Researcher: A tryptophan in a loop sits at the heart of this site. The target is a CULT domain-containing protein from Verrucomicrobiota, and the design is an 85-residue minibinder.

Target sequence: MSVAGQPLLSAQPGAVQAAEPEIETQPQLDEGDPAHDWLCAWCLNRVANDKDRLSFGGKSEFSFRNPEGRRFHIIIFSRTLACHDVGVPTYEYTWFPGHAWSYCLCGRCRMHLGWFYAGPTSFVGLIRDRIVRASLIRN

Starting binder: RSRRARAILRAQRRALPDPEEFAFMARLSGVPEEEPRDRLIDLVRQLHREGEISDEELRRFLETVERFPDDLARALDDLIEALEQ

Backbone model:
């Protein structure tokens, strides 16, 4: 007794793309008043705006040390404008309990600007010494 | 003297990365980063093209970078001081 030929399933292997991370185009509408911009200190790319500045417990700025002892003074925002999110988020050495972090790089020159945090609230911490207010440098 | 040029150069001075950070950023991005020296020279040349930096100030900056390639802070400090006079 032979099994009648079953319909041949054409199983084409789905193309597995070696996808490189792409910068997602983000801001559409309200990017904020340009007078309240923060710029990458290295290339002057627009990376944040004060309309997105956050407070936790009444504080918007924090000072932390990394495991190598280097001190970082950060300002927190709900989002950035033109930055790359790089790396797999990790809880290791996180400064904000319950949040995994990944690196925030300037979307133009790739200067390390701070960290994205993913957790109960998603936000970003930008290193104060690596950003500059637009009002100080625009005519 | 231009307030804008001084503010830009002071921001560069505060953000100036060290070699450890450059190695770290290259690893993070998977793409070679432009050397801090080369980017800084490009910036100062651009300020010069915009009339913010005099010919003599550019020349002295470039000489300081050449003489002290591992001390970009010195070159920036000297240039910022020159612009404040």
């Amino acid at each position: 007794m032979s099994v009648a030929g079953q319909p041949l399933l054409s199983a084409q292997p789905g193309a597995v793309q070696a996808a490189e991370p792409e910068i997602e185009t983000q801001p559409q509408l309200d990017e904020g008043d340009p007078a309240h911009d923060w710029l990458c200190a290295w290339c002057l790319n627009r990376v944040a705006n004060d309309k997105d500045r956050l407070s936790f417990g009444g504080k918007s700025e924090f000072s932390f040390r990394n495991p190598e002892g280097r001190r970082f003074h950060i300002i927190i925002f709900s989002r950035t404008l033109a930055c790359h999110d790089v790396g797999v988020p990790t809880y290791e050495y996180t400064w904000f309990p319950g949040h995994a972090w990944s690196y925030c790089l300037c979307g133009r020159c790739r200067m390390h600007l701070g960290w994205f945090y993913a957790g109960p609230t998603s936000f970003v911490g930008l290193i104060r010494d690596r950003i500059v207010r637009a009002s100080l440098i625009r005519n | 003297r231009s307030r804008r040029a001084r503010a830009i150069l002071r921001a560069q001075r505060r953000a100036l990365p060290d070699p450890e950070e450059f190695a770290f950023m290259a690893r993070l991005s998977g793409v070679p980063e432009e050397e801090p020296r080369d980017r800084l020279i490009d910036l100062v040349r651009q300020l010069h093209r915009e009339g913010e930096i005099s010919d003599e100030e550019l020349r002295r900056f470039l000489e300081t970078v050449e003489r002290f390639p591992d001390d970009l802070a010195r070159a920036l400090d000297d240039l910022i001081e020159a612009l404040e006079q």

How do they meet?

Modeller: Every structure and outcome here is computed, not measured. That tryptophan, target W42, touches binder Q12 in helix 1, L16 and P17 in the following loop, and R39 in helix 3. Helix 1 also lies against target A41, L44, V132, L136 and I137. Helix 2 covers target V86, Y103 and H112, while binder D18 pairs with target R70, and binder E21 with R70 and R130.

Researcher: How do you rate E to L at position 21?

Modeller: Very harmful, most likely. In helix 2, E21 forms salt bridges with target R70 and R130, and the leucine mutant has no reliable predicted placement. Leucine carries no charge, so it presumably leaves those arginines short of a partner.

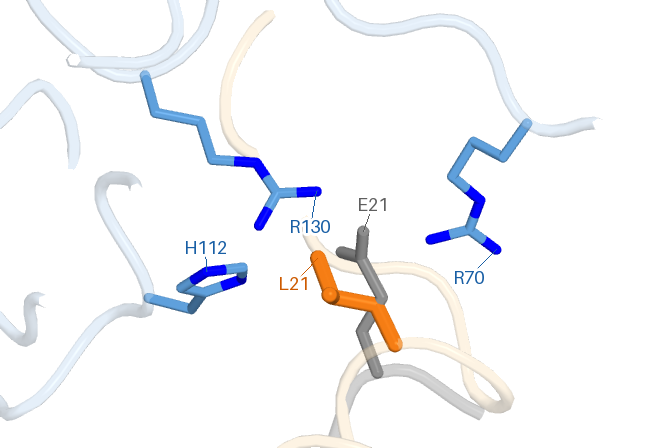
E to L at position 21, laid onto the earlier pose, with the old side chain gray, the new one orange and target R70, H112 and R130 blue. Dashes in these pictures mark polar contacts in a single prediction; the text follows the consensus of the predictions, so the two can differ.

Researcher: Does L to Y at position 16, with P to E at position 17, improve binding?

Modeller: No, predicted binding is much worse. Both original loop residues rest on target W42, and P17 also meets target M111. The mutant cannot be placed with confidence. Added bulk, a charge beside nonpolar groups or a looser loop could each be responsible.

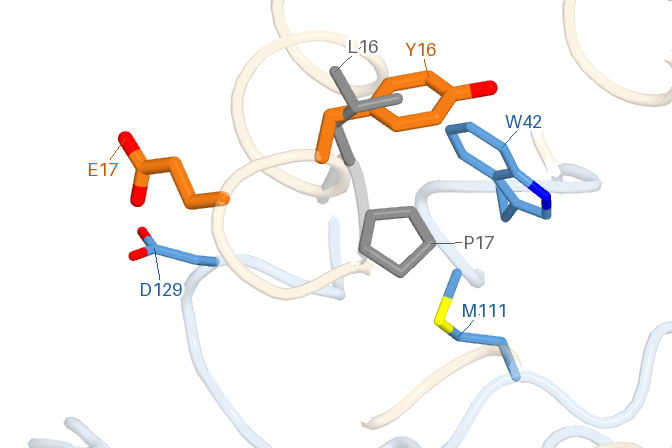
L to Y at position 16 and P to E at position 17, laid onto the earlier pose, with target W42, M111 and D129.

Researcher: Gain, loss or no change from R to A at position 6 and Q to M at position 12?

Modeller: A predicted loss. Both lie in helix 1, where position 6 has no lasting target contact either way. Q12 hydrogen bonds to the backbone of target A41 and W42. Methionine still lies against W42 but lacks the amide for those bonds. Binder A15 gains a backbone hydrogen bond to W42, and binder A7 leaves target L136. The missing amide is a plausible cause, though the edits are not separated.

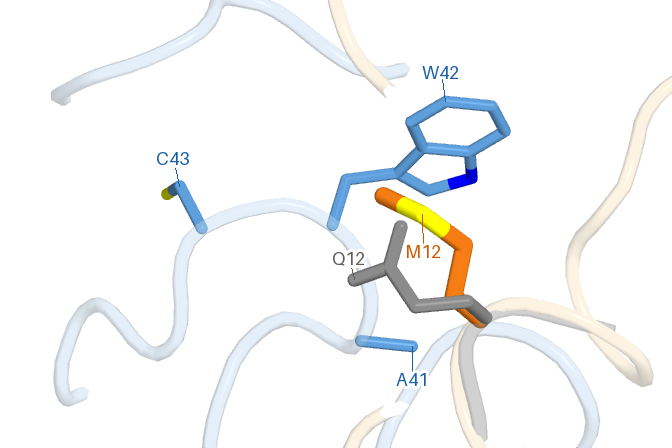
Q to M at position 12, with target A41, W42 and C43.

Researcher: Help me understand how E to N at position 20 affects recognition.

Modeller: Predicted recognition looks essentially the same. Neither side chain keeps a hold on the target from this helix 2 position, so its charge appears to matter little. The starting design remains the incumbent, our best so far.

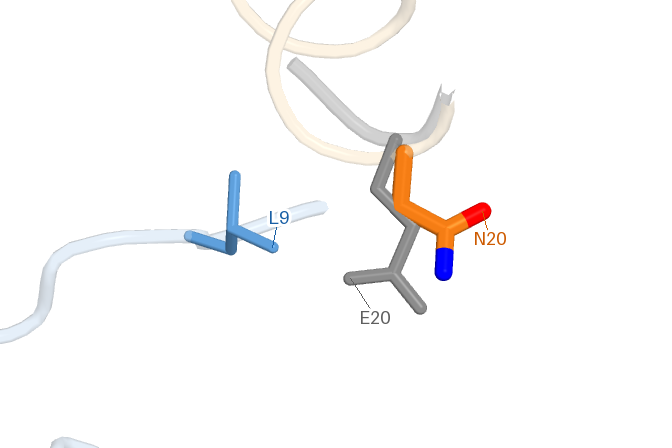
E to N at position 20, with target L9 and the old binder laid onto the new pose.

Researcher: What happens if we go with L to N at position 28?

Modeller: Binding is expected to get far weaker. L28, in helix 2, sits against target V86 and Y103. Asparagine only grazes V86, and binder M25 loses target H112. A polar amide seems a poor substitute for leucine on this hydrophobic patch.

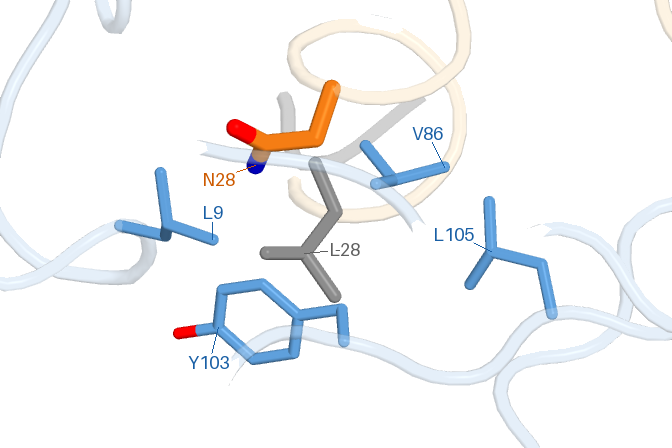
L to N at position 28, with target L9, V86, Y103 and L105.

Researcher: Rate D to W at position 18.

Modeller: Neutral, most likely. This loop residue trades its salt bridge with target R70 for packing against the same arginine. Binder R39 picks up target C109, while binder M25 loses target H112. An aromatic ring can lie favorably along arginine, which may offset the lost charge. The edit is not kept.

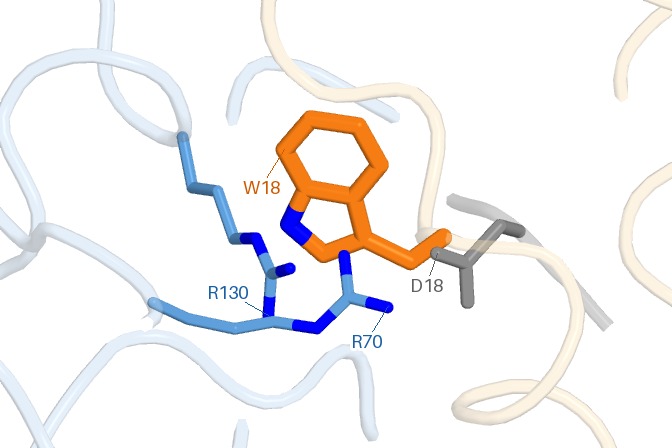
D to W at position 18, with target R70 and R130.

Researcher: Does A to D at position 15 improve binding?

Modeller: No, it makes modelled binding much worse. A15, at the end of helix 1, nestles against target R130. Aspartate adds salt bridges to target R70 and R130 and touches D129. Binder R39 gains target C109, and binder A11 loses target A41. These mostly attractive contacts do not explain the result. Perhaps fitting a larger, charged group here costs more than they repay.

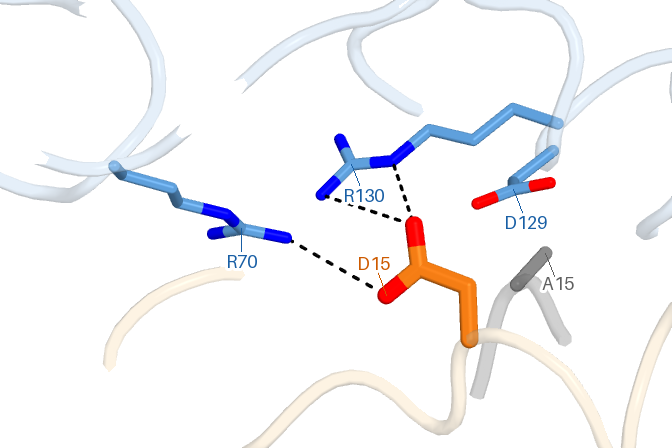
A to D at position 15, with target R70, D129 and R130 and the old binder laid onto the new pose.

Researcher: Gain, loss or no change from S to A at position 29 and F to H at position 68?

Modeller: A predicted gain, and this mutant becomes the incumbent. S29, in helix 2, brushes target L105 and R110, and alanine brushes V86 as well. Loop position 68 has no stable target contact before or after. Elsewhere, binder F22 now meets target M111, and binder V31 meets target R110. Alanine favors helices and may help seat this one, but neither edit can take the credit alone.

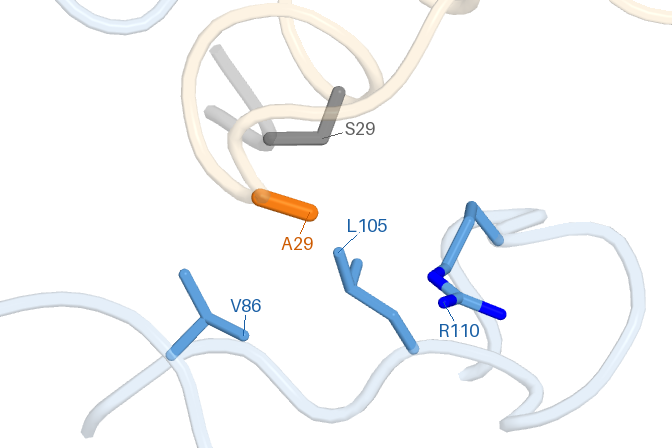
S to A at position 29, with target V86, L105 and R110.

Researcher: I wonder what F to P at position 24 does to recognition.

Modeller: It looks essentially the same in the prediction, so the incumbent stands. F24, in helix 2, lies on target L8 and Y103, whereas proline only skims target V3. The binder shifts, losing contacts with target A41 and M111, while its A15 reaches target W42 and D129 and its D18 pairs with target R70. That rearrangement may compensate for losing the ring.

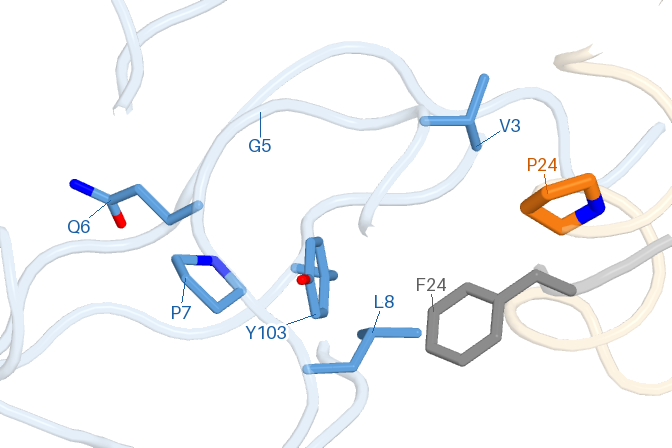
F to P at position 24, with target V3, L8 and Y103.

Researcher: What happens with A to M at position 15 and P to A at position 17?

Modeller: Predicted binding gets far weaker. In the incumbent, A15 ends helix 1 against target M111 and R130, and loop residue P17 touches target W42 and M111. No dependable arrangement emerges for the mutant. Methionine may crowd the site, or alanine may relax a loop that proline holds in shape.

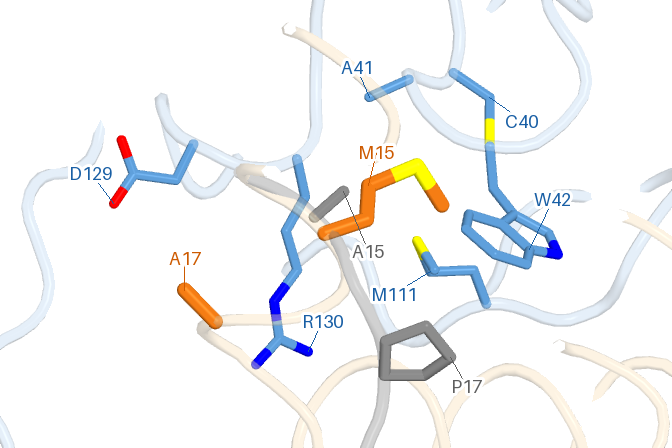
A to M at position 15 and P to A at position 17, laid onto the earlier pose, with target W42, M111, D129 and R130.

Researcher: Rate A to I at position 11 together with Q to E at position 12.

Modeller: Very harmful, by the prediction. In helix 1, isoleucine keeps alanine's contacts with target A41 and V132 and adds I137. Glutamate stays against target W42 but loses the hydrogen bonds to the A41 and W42 backbone. Among other changes, binder I8 leaves target L44, while binder A15 and R39 gain contacts with W42. Charged glutamate cannot donate hydrogen bonds as glutamine does, which may matter, but so may isoleucine's bulk.

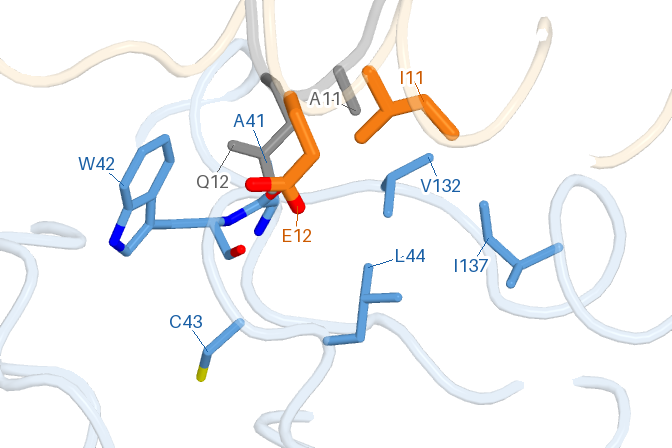
A to I at position 11 and Q to E at position 12, with target A41, W42, L44, V132 and I137.

Researcher: Gain, loss or no change from L to M at position 43?

Modeller: A computed gain, and the edit joins the incumbent. Binder L43, in helix 3, has no consistent target contact, but methionine reaches target L44. Its longer, flexible chain probably extends the hydrophobic interface. The gain comes despite binder Q12 losing its hydrogen bond to target A41 and binder A15 losing target M111.

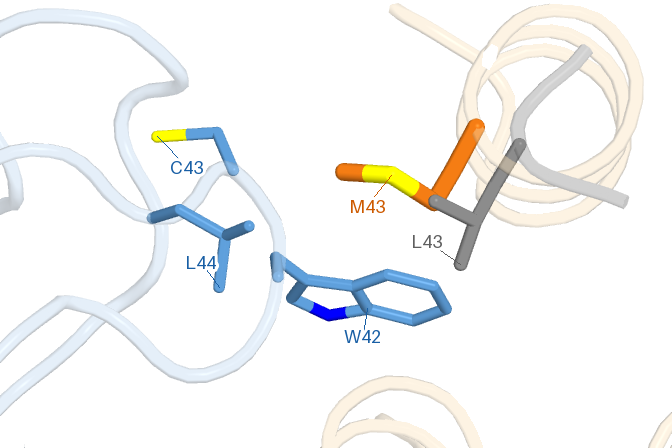
L to M at position 43, with target W42, C43 and L44.

Researcher: How is recognition affected by A to G at position 15 and L to S at position 28?

Modeller: Predicted recognition suffers badly. At the end of helix 1, glycine replaces alanine's packing against target R130 with backbone hydrogen bonds to D129 and R130. In helix 2, serine gives up target V86 and Y103. The binder moves, gaining a salt bridge from its R14 to target D129 but losing packing at target A41, W42 and L136. Both edits remove nonpolar surface, and either could be responsible.

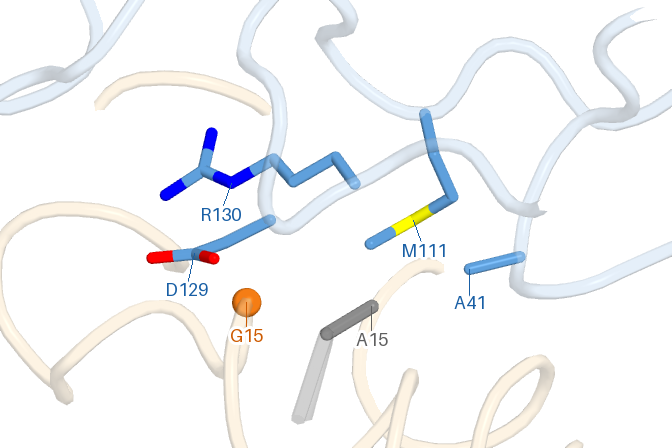
A to G at position 15, with target A41, M111, D129 and R130.

Researcher: What happens if we go with Q to L at position 12 and L to R at position 28?

Modeller: Binding is predicted to weaken greatly. Leucine in helix 1 still touches target W42 but cannot hydrogen bond to its backbone. Arginine in helix 2 keeps target Y103 and loses V86. Binder R39 and L40 also lose target C43 and W42, respectively. The result fits a preference for an amide at 12 and a hydrophobic group at 28, without separating them.

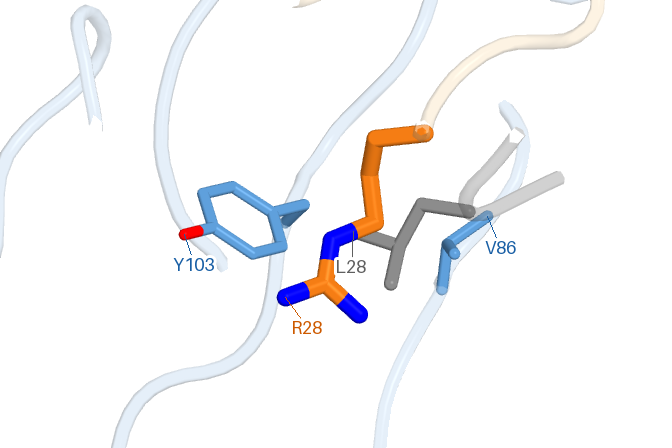
L to R at position 28, with target V86 and Y103.

Researcher: Rate E to M at position 21.

Modeller: Harmful, most likely. The incumbent's E21 touches target L9 and forms salt bridges with target R70 and R130. Methionine makes only glancing contact with target H112. As with leucine, the likely problem is the missing negative charge on helix 2.

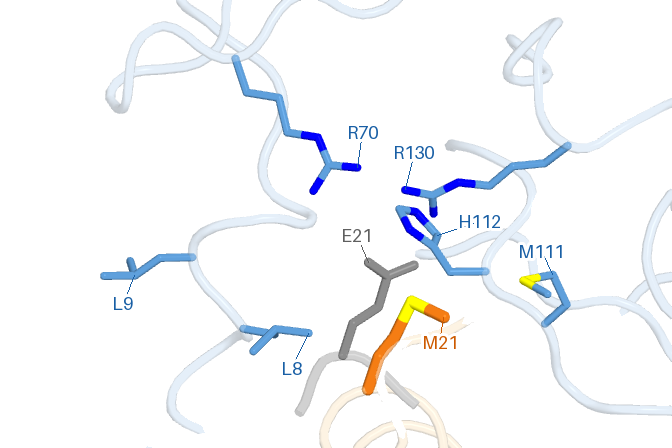
E to M at position 21, with target L9, R70, H112 and R130.

Researcher: Does A to P at position 15 improve binding?

Modeller: No, computed binding is far worse. Alanine's contact with target R130 gives way to a backbone hydrogen bond to target W42. The binder shifts, and its R4 and A7 come away from target I137 and L136, leaving R4 near the like charge of target R108. Proline may distort the end of helix 1.

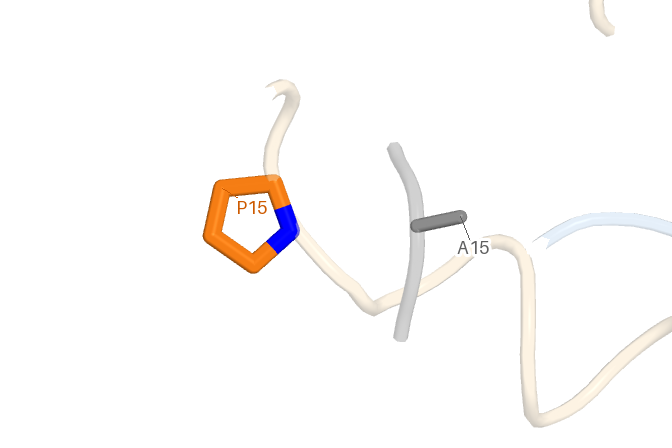
A to P at position 15, with the old binder laid onto the new pose and no target residue near enough to draw.

Researcher: Gain, loss or no change from R to M at position 39?

Modeller: A predicted gain, so this mutant is the new incumbent. R39, in helix 3, lies against target W42 and C43, and methionine keeps only W42. The contacts alone do not explain the improvement. An uncharged chain may be easier to bury beside the tryptophan, in a neighborhood that includes target R108 and R110.

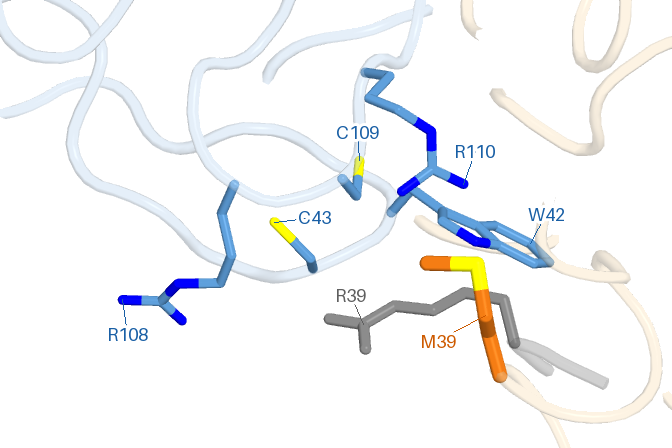
R to M at position 39, with target W42, C43, R108, C109 and R110.

Researcher: Help me understand the effect of E to K at position 21 on recognition.

Modeller: Modelled recognition suffers severely. From helix 2, E21 pairs with target R70 and R130 and hydrogen bonds to target H112. With lysine, the binder finds no convincing placement, plausibly because a positive charge now faces the arginines.

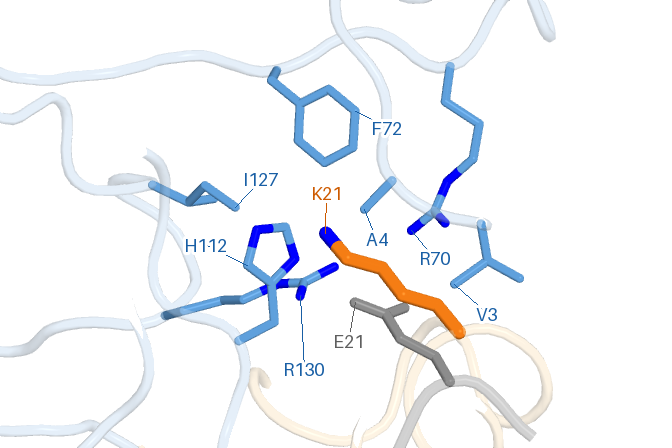
E to K at position 21, laid onto the earlier pose, with target R70, H112 and R130.

Researcher: Which design comes out best overall?

Modeller: The one carrying S to A at position 29, R to M at position 39, L to M at position 43 and F to H at position 68. It is predicted to bind far better than the start, and its interface is modelled with confidence.

Final binder: RSRRARAILRAQRRALPDPEEFAFMARLAGVPEEEPRDMLIDMVRQLHREGEISDEELRRFLETVERHPDDLARALDDLIEALEQ

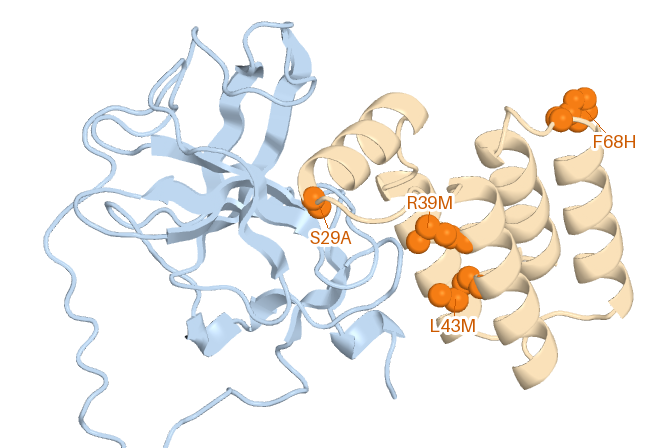
The final complex, with the target pale blue, the binder pale orange and side chains that differ from the start as orange spheres.

Researcher: What does this target want from a binder?

Modeller: The predictions favor glutamate at binder position 21, facing target R70, R130 and H112, and leucine at 28, on target V86 and Y103. They favor a small alanine at 15, against target R130, where every mutant with a replacement fares much worse.

Around target W42, they favor a largely nonpolar rim of binder L16, P17, F22, M39 and L40, with binder Q12 bonding to the tryptophan's backbone. Binder I8 and A11 cover the adjoining hydrophobic surface, and methionine does better than leucine at 43. The evidence for 11, 12, 16 and 17 comes only from paired edits, as does that for alanine at 29 and histidine at 68.

Binder positions 18, 20 and 24 tolerate the substitutions tried. The predictions argue against removing or reversing the charge at 21, putting polar groups at 28, or placing bulk, charge or proline at 15, even when the edit appears to add salt bridges.